User: The target is a DUF1651 domain-containing protein from Synechococcales, possibly just one domain of it, and the binder is a nanobody.

Target sequence: MTQMLDTLWLLRTGADGGTEYVCFRGSADPIEMIEAYHLPPQMPLLKKRRWLNQSEAISCRRRLESSEGFRHGTPLF

Starting nanobody: QLQLVESGGGLVQAGGSMRLSCAASRNDEFLFMGWHRQAPGKQRELVAKIVLDDPDYADSVKGRFTISRDNTKNTVYLQMNSLKVEDTAVYYCAALSLEDLEFYWGQGTQVTVSS

The two are predicted to dock like this:
Amino acid sequence: MTQMLDTLWLLRTGADGGTEYVCFRGSADPIEMIEAYHLPPQMPLLKKRRWLNQSEAISCRRRLESSEGFRHGTPLF
Amino acid sequence: QLQLVESGGGLVQAGGSMRLSCAASRNDEFLFMGWHRQAPGKQRELVAKIVLDDPDYADSVKGRFTISRDNTKNTVYLQMNSLKVEDTAVYYCAALSLEDLEFYWGQGTQVTVSS
């Protein structure tokens, strides 16, 4: 089964110049939410792994894109 | 702790092929599994990666190298074809575990491509 459409990466430049990542994985309950940070030349740091229902994921994604300056992208690590 | 064990390196003539393997000591789910390399006097560079089942490659190896993973064995492979002298490096396996949120490196395996 192809999962390309079920994975979404959101990116934001962090205060110290690194990249903040939020990844949503899955198309139905539960949806996996992964938070990471990457400041080259360091390897990426996983900050948090959570499981959300669809309503929570939609609300979280909307806030990240609308209010927190996250944009679509792909991981650079 | 998770351990990554590389194998398959050695000496090969230019134009030849070689397959590297990296076995993880635990059956974790991984955000990232991949290969970096470091040639003498150069910085370590990404070669190939799989991020959540999505493979990607450095431009210098696209079309020649293929990364794959055997989900039943916690093993990632790097198939290297059409090898060039400039591919000579120590190749390091790397993985980022979703189970403990930690990044791991292997000890490296030498690949030497002779003309």

What is the site like?

Advisor: It spans strands and loops. The target's strands present nonpolar Trp9, Ile34 and Leu46 alongside charged Arg25, Glu32 and Arg49, while its loops supply Met43, Pro44, Pro75 and Phe77. The nanobody meets this surface with all three CDR loops and some framework residues. Numbering is sequential along each chain, with no antibody scheme. Every structure and outcome here is computed, not measured.

User: The first candidate has Val51Leu in the binder's CDR2. What happens?

Advisor: The prediction is essentially unchanged. Val51 touches the target's Trp9, and the longer leucine also reaches Pro75 and Phe77, but binder Leu96 loses target Pro44. The parent sequence, meaning the best design so far and the basis of each new candidate, stays the same.

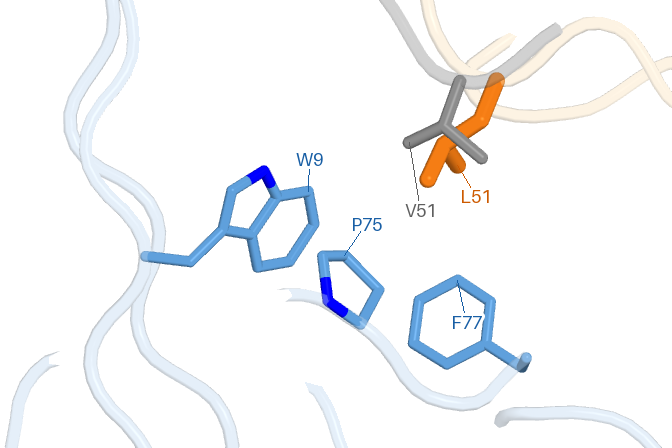
Val51Leu with target Trp9, Pro75 and Phe77, showing the old side chain in gray, the new one in orange and target residues in blue. Throughout, dashed lines are the polar contacts of just the one model drawn; some don't hold up in repeat predictions, and the text doesn't count them.

User: What about Val51Ile together with its neighbor Leu52Phe?

Advisor: The pair gives a predicted gain, and both mutations enter the parent sequence. Ile51 trades the target's Trp9 for Pro75 and Phe77. Phe52 keeps leucine's contacts with target Trp9 and Arg25 and adds Thr7 and Cys23, while binder Leu31 picks up target Ile34. A broad aromatic ring may cover these strands more fully, though neither mutation can take the credit alone.

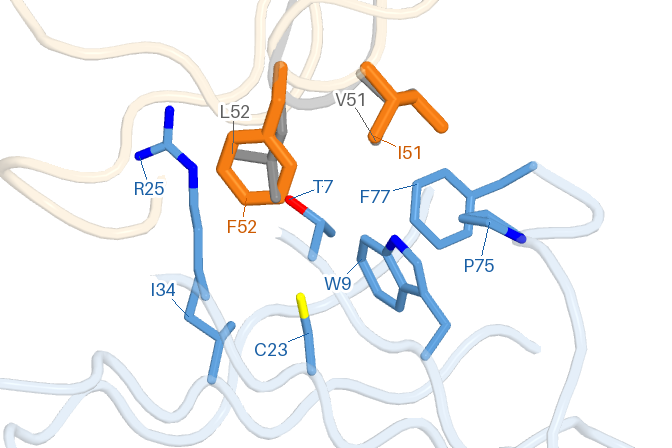
Val51Ile and Leu52Phe with target Thr7, Trp9, Cys23, Arg25, Ile34, Pro75 and Phe77.

User: How does Glu29Trp in CDR1 fare with Lys49Tyr in CDR2?

Advisor: The predicted effect is strongly negative. In the parent sequence, Glu29 forms salt bridges with target Arg25 and Arg49, despite lying near the like-charged Glu32. Binder Lys49 rests against target Phe77 and hydrogen-bonds to its backbone. The candidate cannot be placed reliably, so its contacts are unknown. Exchanging those polar interactions for bulky rings is a plausible cause, with either mutation potentially responsible.

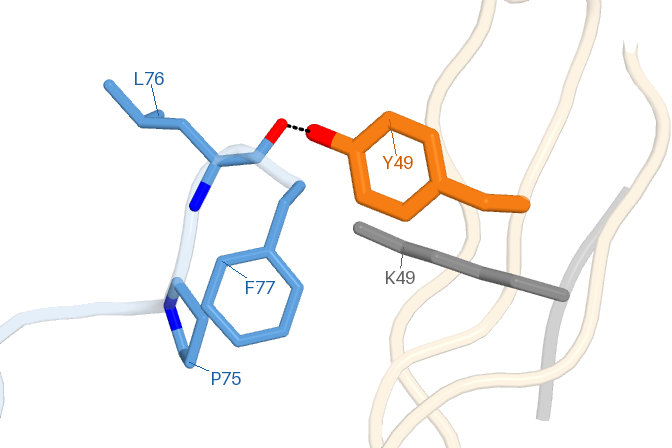
Lys49Tyr with target Pro75, Leu76 and Phe77.

User: And Phe103Leu, in CDR3?

Advisor: This is a predicted gain, so Leu103 is carried forward. Phenylalanine touches target Met43 and Pro44, whereas leucine keeps only Met43. Elsewhere, binder Phe32 gains Met43, and binder Glu99 makes a salt bridge with target Arg49. The smaller side chain may let nearby residues settle more favorably.

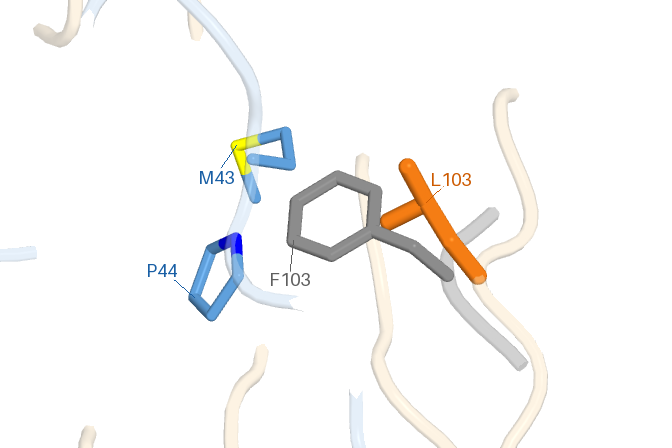
Phe103Leu beside target Met43 and Pro44.

User: Suppose CDR3 takes both Leu101Ile and Leu103Ile.

Advisor: A large predicted loss follows, and the leucines stay. Position 101 keeps target Leu46 but loses Lys48, while position 103 still touches Met43. Isoleucine branches closer to the backbone than leucine, which could disturb the loop's fit, but the modest contact change does not fully explain the result.

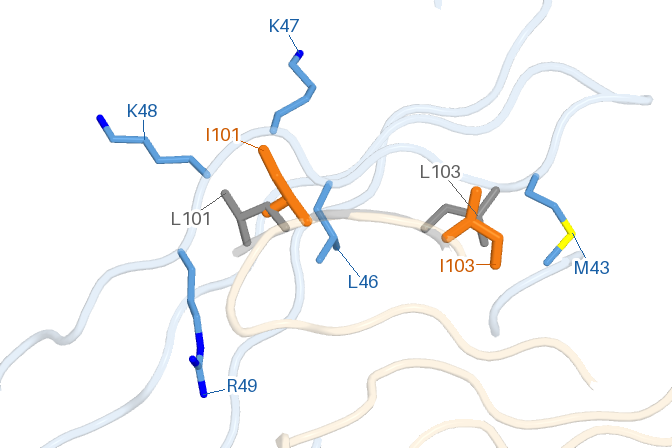
Leu101Ile and Leu103Ile with target Met43, Leu46, Lys47, Lys48 and Arg49.

User: What comes of Phe52Ile in CDR2 plus Leu96Trp in CDR3?

Advisor: Together they cause a large predicted loss. In the parent sequence, Phe52 spreads over target Thr7, Trp9, Cys23, Arg25 and Ile34, and Leu96 sits against target Pro44 and Leu46. No dependable arrangement emerges for the candidate. Isoleucine may cover too little, tryptophan may crowd its surroundings, or both.

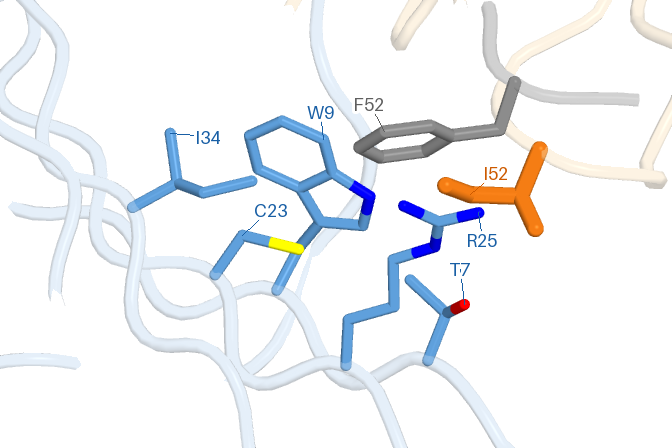
Phe52Ile with target Thr7, Trp9, Cys23, Arg25 and Ile34.

User: What does a charge do in CDR3, with Leu103Asp?

Advisor: The predicted effect is neutral, and the parent sequence keeps leucine. Aspartate still touches target Met43. Binder Leu31 gains target Ile34 and binder Leu96 gains Met43, while binder His36 loses Met43 and Glu99 loses its salt bridge. Position 103 apparently does not require a hydrophobic side chain.

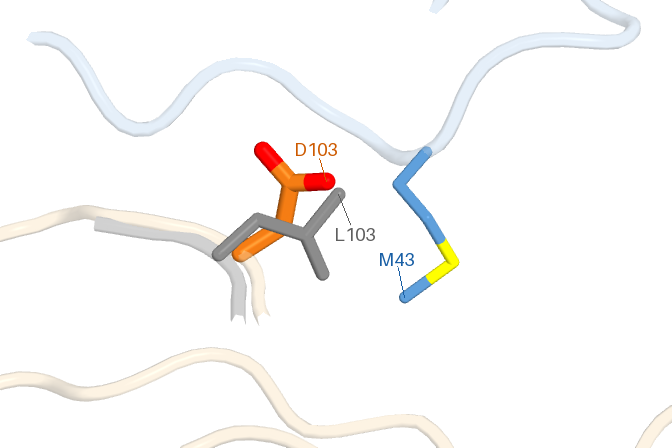
Leu103Asp beside target Met43.

User: How about Leu31Val in CDR1 with Leu98Asp in CDR3?

Advisor: That candidate shows a large predicted loss. Leu31 touches target Trp9 and Phe77, but the shorter valine reaches only Trp9. Leu98 lies against target Ile34 and Arg49. Aspartate keeps the backbone hydrogen bond to Arg49 and adds a salt bridge, yet gives up Ile34 and sits near the target's negative Glu32. Binder Glu29 also loses its bridge to Arg49. Lost nonpolar contact and charge repulsion could both contribute.

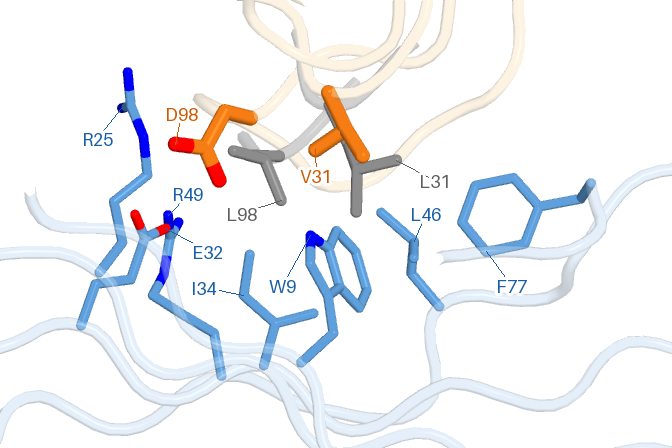
Leu31Val and Leu98Asp with target Trp9, Arg25, Glu32, Ile34, Leu46, Arg49 and Phe77.

User: And Leu101Asp by itself?

Advisor: Its predicted effect is strongly negative. Leucine contacts target Leu46 and Lys48, while aspartate retains only Leu46 and forms no salt bridge with the lysine. Binder His36 and Phe52 lose contacts too. Holding a charge against nonpolar Leu46 is probably costly, because the carboxylate must shed water with little in return.

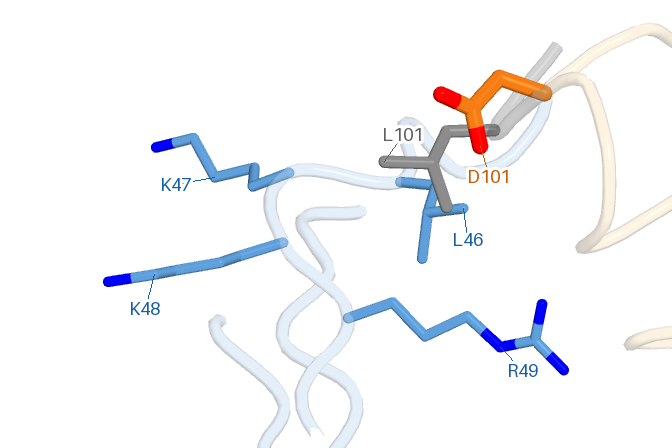
Leu101Asp with target Leu46, Lys47, Lys48 and Arg49.

User: What about the uncharged counterpart, Leu101Asn?

Advisor: It also brings a large predicted loss. Asparagine touches target Leu46 and hydrogen-bonds to its backbone, but loses Lys48. The binder's framework residues His36 and Trp105 both part from target Met43. So charge alone seems not to be the problem, and a new hydrogen bond appears unable to replace leucine's nonpolar fit.

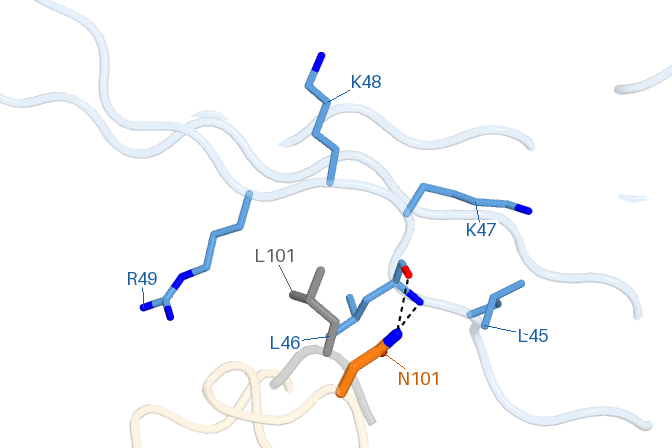
Leu101Asn with target Leu45, Leu46, Lys47, Lys48 and Arg49.

User: How does Leu98Tyr compare with the parent sequence?

Advisor: The predicted loss is large. Leu98 nestles against target Ile34 and Arg49, with its backbone hydrogen-bonded to that arginine. With tyrosine, the nanobody's position on the target becomes uncertain. The long, rigid ring may not fit the space leucine occupies, though there are no reliable contacts to confirm that.

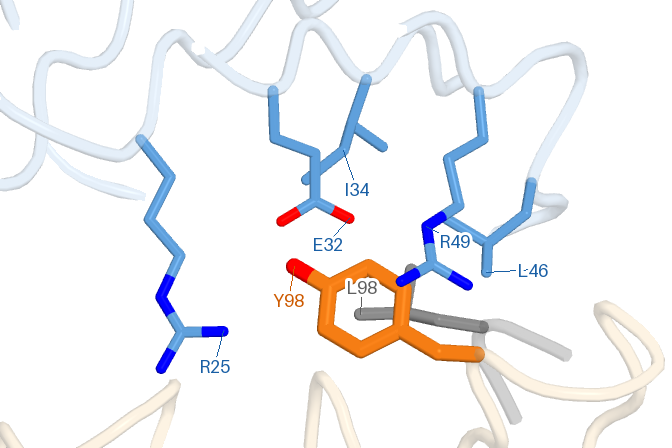
Leu98Tyr with target Arg25, Glu32, Ile34, Leu46 and Arg49.

User: What happens with Leu31Thr in CDR1?

Advisor: Threonine has a strongly negative predicted effect. Leu31 contacts the target's aromatic Trp9 and Phe77, whereas the candidate yields no trustworthy complex. Being shorter and more polar, threonine is probably a poor partner for those rings.

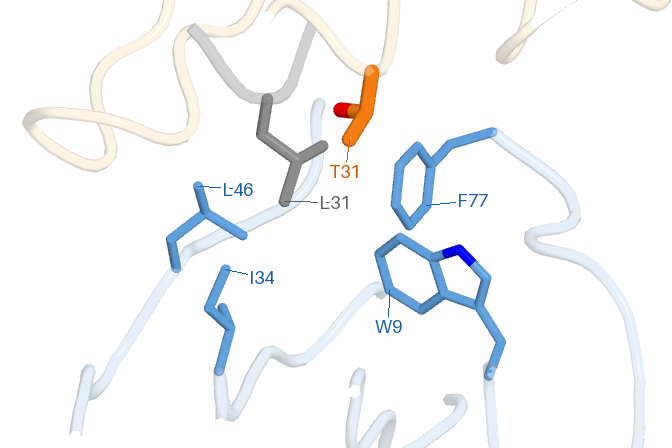
Leu31Thr with target Trp9, Ile34, Leu46 and Phe77.

User: And next door, Phe32Val?

Advisor: The result is a predicted loss. Phe32 touches target Met43, but valine makes no consistent contact with the target. Although binder Leu98 gains target Leu46, the likely lesson is that position 32 needs enough reach to cross the interface.

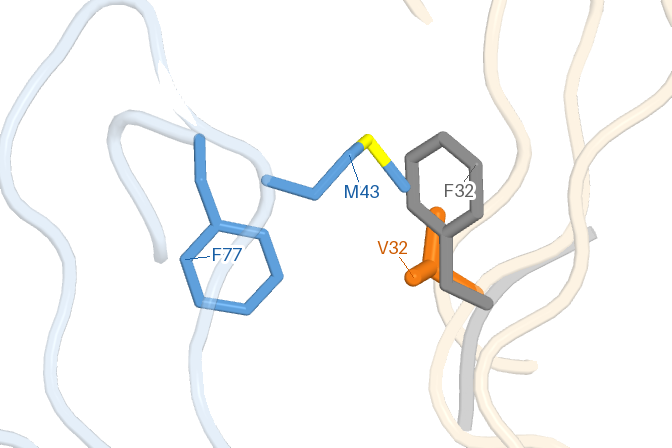
Phe32Val with target Met43 and Phe77.

User: What does Leu98Glu do in CDR3?

Advisor: It produces a large predicted loss. Glutamate still touches target Ile34 and Arg49 and forms a salt bridge with the arginine. However, it lacks leucine's backbone hydrogen bond and brings negative charge near target Glu32. Binder Glu29 loses its own bridge to Arg49, as in the Asp98 candidate. An acid here seems to displace an existing charge pair while sacrificing hydrophobic character.

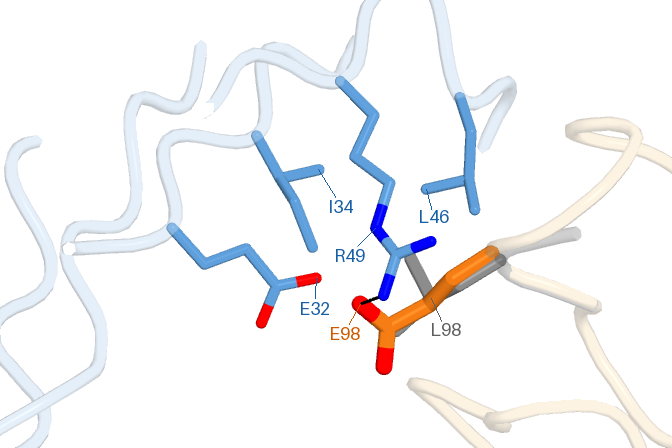
Leu98Glu with target Glu32, Ile34, Leu46 and Arg49.

User: How does Leu101Ala turn out?

Advisor: The predicted effect is negative, though less so than with aspartate or asparagine. Alanine keeps target Leu46 and loses Lys48. Binder Leu98 gains contact with Leu46 as binder Leu96 loses it. A small nonpolar group may be easier to accommodate here than a polar one, while still filling less space than leucine.

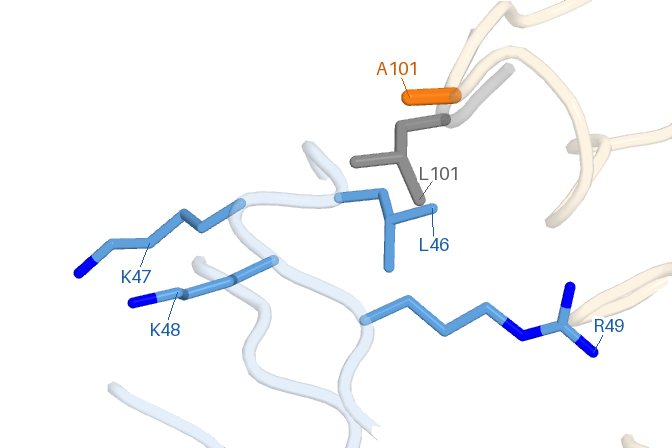
Leu101Ala with target Leu46, Lys47, Lys48 and Arg49.

User: What about Phe32Tyr in CDR1?

Advisor: Tyrosine gives a predicted gain and joins the parent sequence. It preserves the contact with target Met43 and also reaches Phe77. No hydrogen bond to the target appears for its hydroxyl, so the benefit may come from a slightly longer aromatic side chain spanning both loop residues.

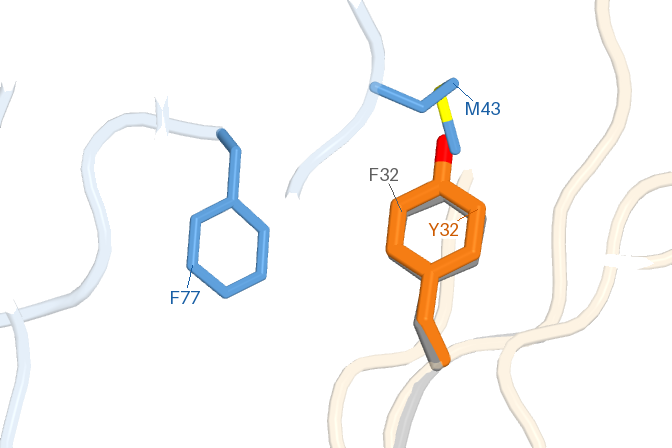
Phe32Tyr with target Met43 and Phe77.

User: And Leu31Lys beside it?

Advisor: This mutation leads to a large predicted loss. Leucine lies against target Trp9 and Phe77, and with lysine the prediction settles on no convincing placement. Lysine has ample length, so its charge is the likelier difficulty on this nonpolar patch.

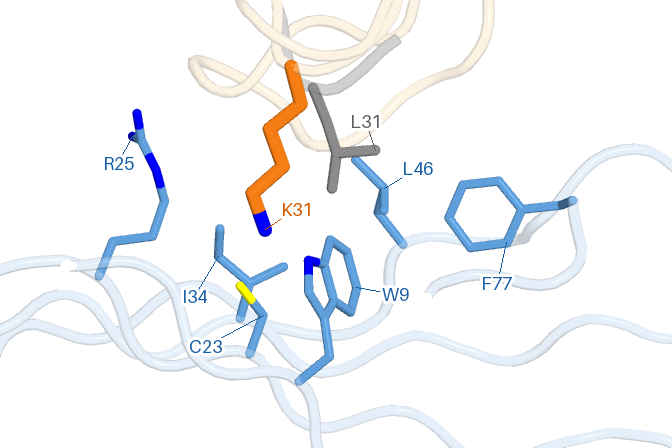
Leu31Lys, laid onto the parent sequence's pose, with target Trp9, Cys23, Arg25, Ile34, Leu46 and Phe77.

User: What if Tyr32Phe is combined with Leu101Phe?

Advisor: The combination is a predicted loss, so neither mutation is kept. Phe32 holds target Met43 but exchanges Phe77 for Pro44. Phe101 adds target Lys47 and Arg49 to leucine's Leu46 and Lys48. Undoing the favorable tyrosine could account for the loss, leaving the effect of Phe101 unclear. Its wider contact is not enough to compensate.

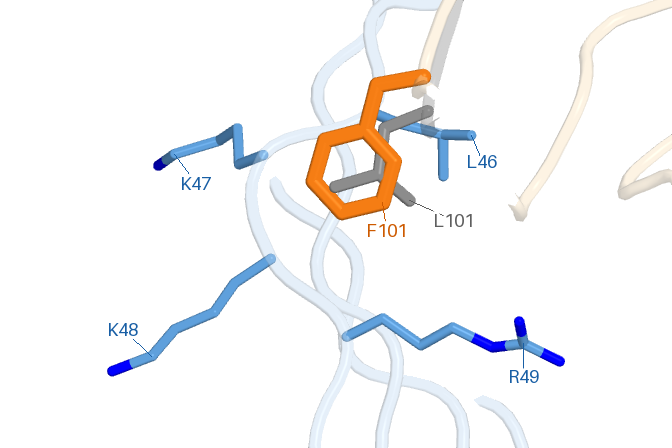
Leu101Phe with target Leu46, Lys47, Lys48 and Arg49.

User: Which candidate is best overall?

Advisor: The one carrying Phe32Tyr, Val51Ile, Leu52Phe and Phe103Leu. It shows a large predicted gain over the start, with a confidently modelled interface.

Its sequence: QLQLVESGGGLVQAGGSMRLSCAASRNDEFLYMGWHRQAPGKQRELVAKIIFDDPDYADSVKGRFTISRDNTKNTVYLQMNSLKVEDTAVYYCAALSLEDLELYWGQGTQVTVSS

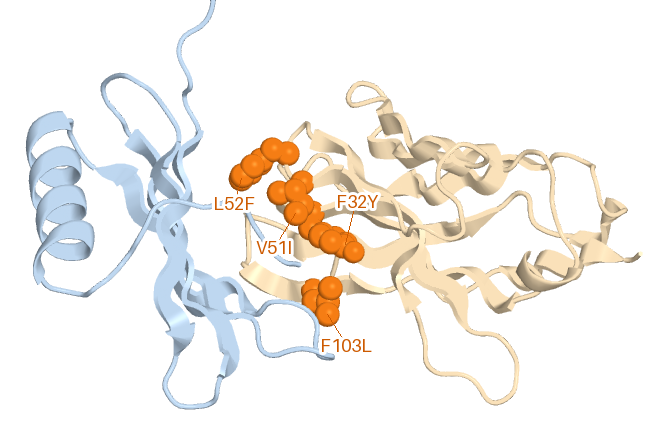
The whole final complex, with the target in pale blue, the binder in pale orange and side chains that differ from the start as orange spheres.

User: So what does this target want from a binder?

Advisor: The predictions favor closely fitted nonpolar side chains, especially leucines: binder Leu31 against target Trp9 and Phe77, Leu98 against target Ile34 and Arg49, and Leu101 against target Leu46 and Lys48. They favor an aromatic at binder position 32, preferably tyrosine, spanning target Met43 and Phe77. Binder Ile51 and Phe52 are favored as a pair, the former on the target's Pro75 and Phe77, the latter across the strands around Trp9. At binder position 103, leucine is preferred to phenylalanine, and aspartate serves about as well as leucine.

The best model also retains salt bridges from binder Glu29 and Glu99 to the target's arginines, a hydrogen bond from binder Lys49 to the backbone of target Phe77, and binder Leu96 against target Pro44 and Leu46, although their individual contributions are not isolated.

The predictions disfavor polar or charged replacements at binder positions 31, 98 and 101, tyrosine at 98, and small side chains at 32 or 101. Large aromatics at 29, 49 and 96, and isoleucines at 101 and 103, are suspect only from paired mutations. On this surface, an added salt bridge or hydrogen bond is not expected to repay the loss of a well-fitted leucine.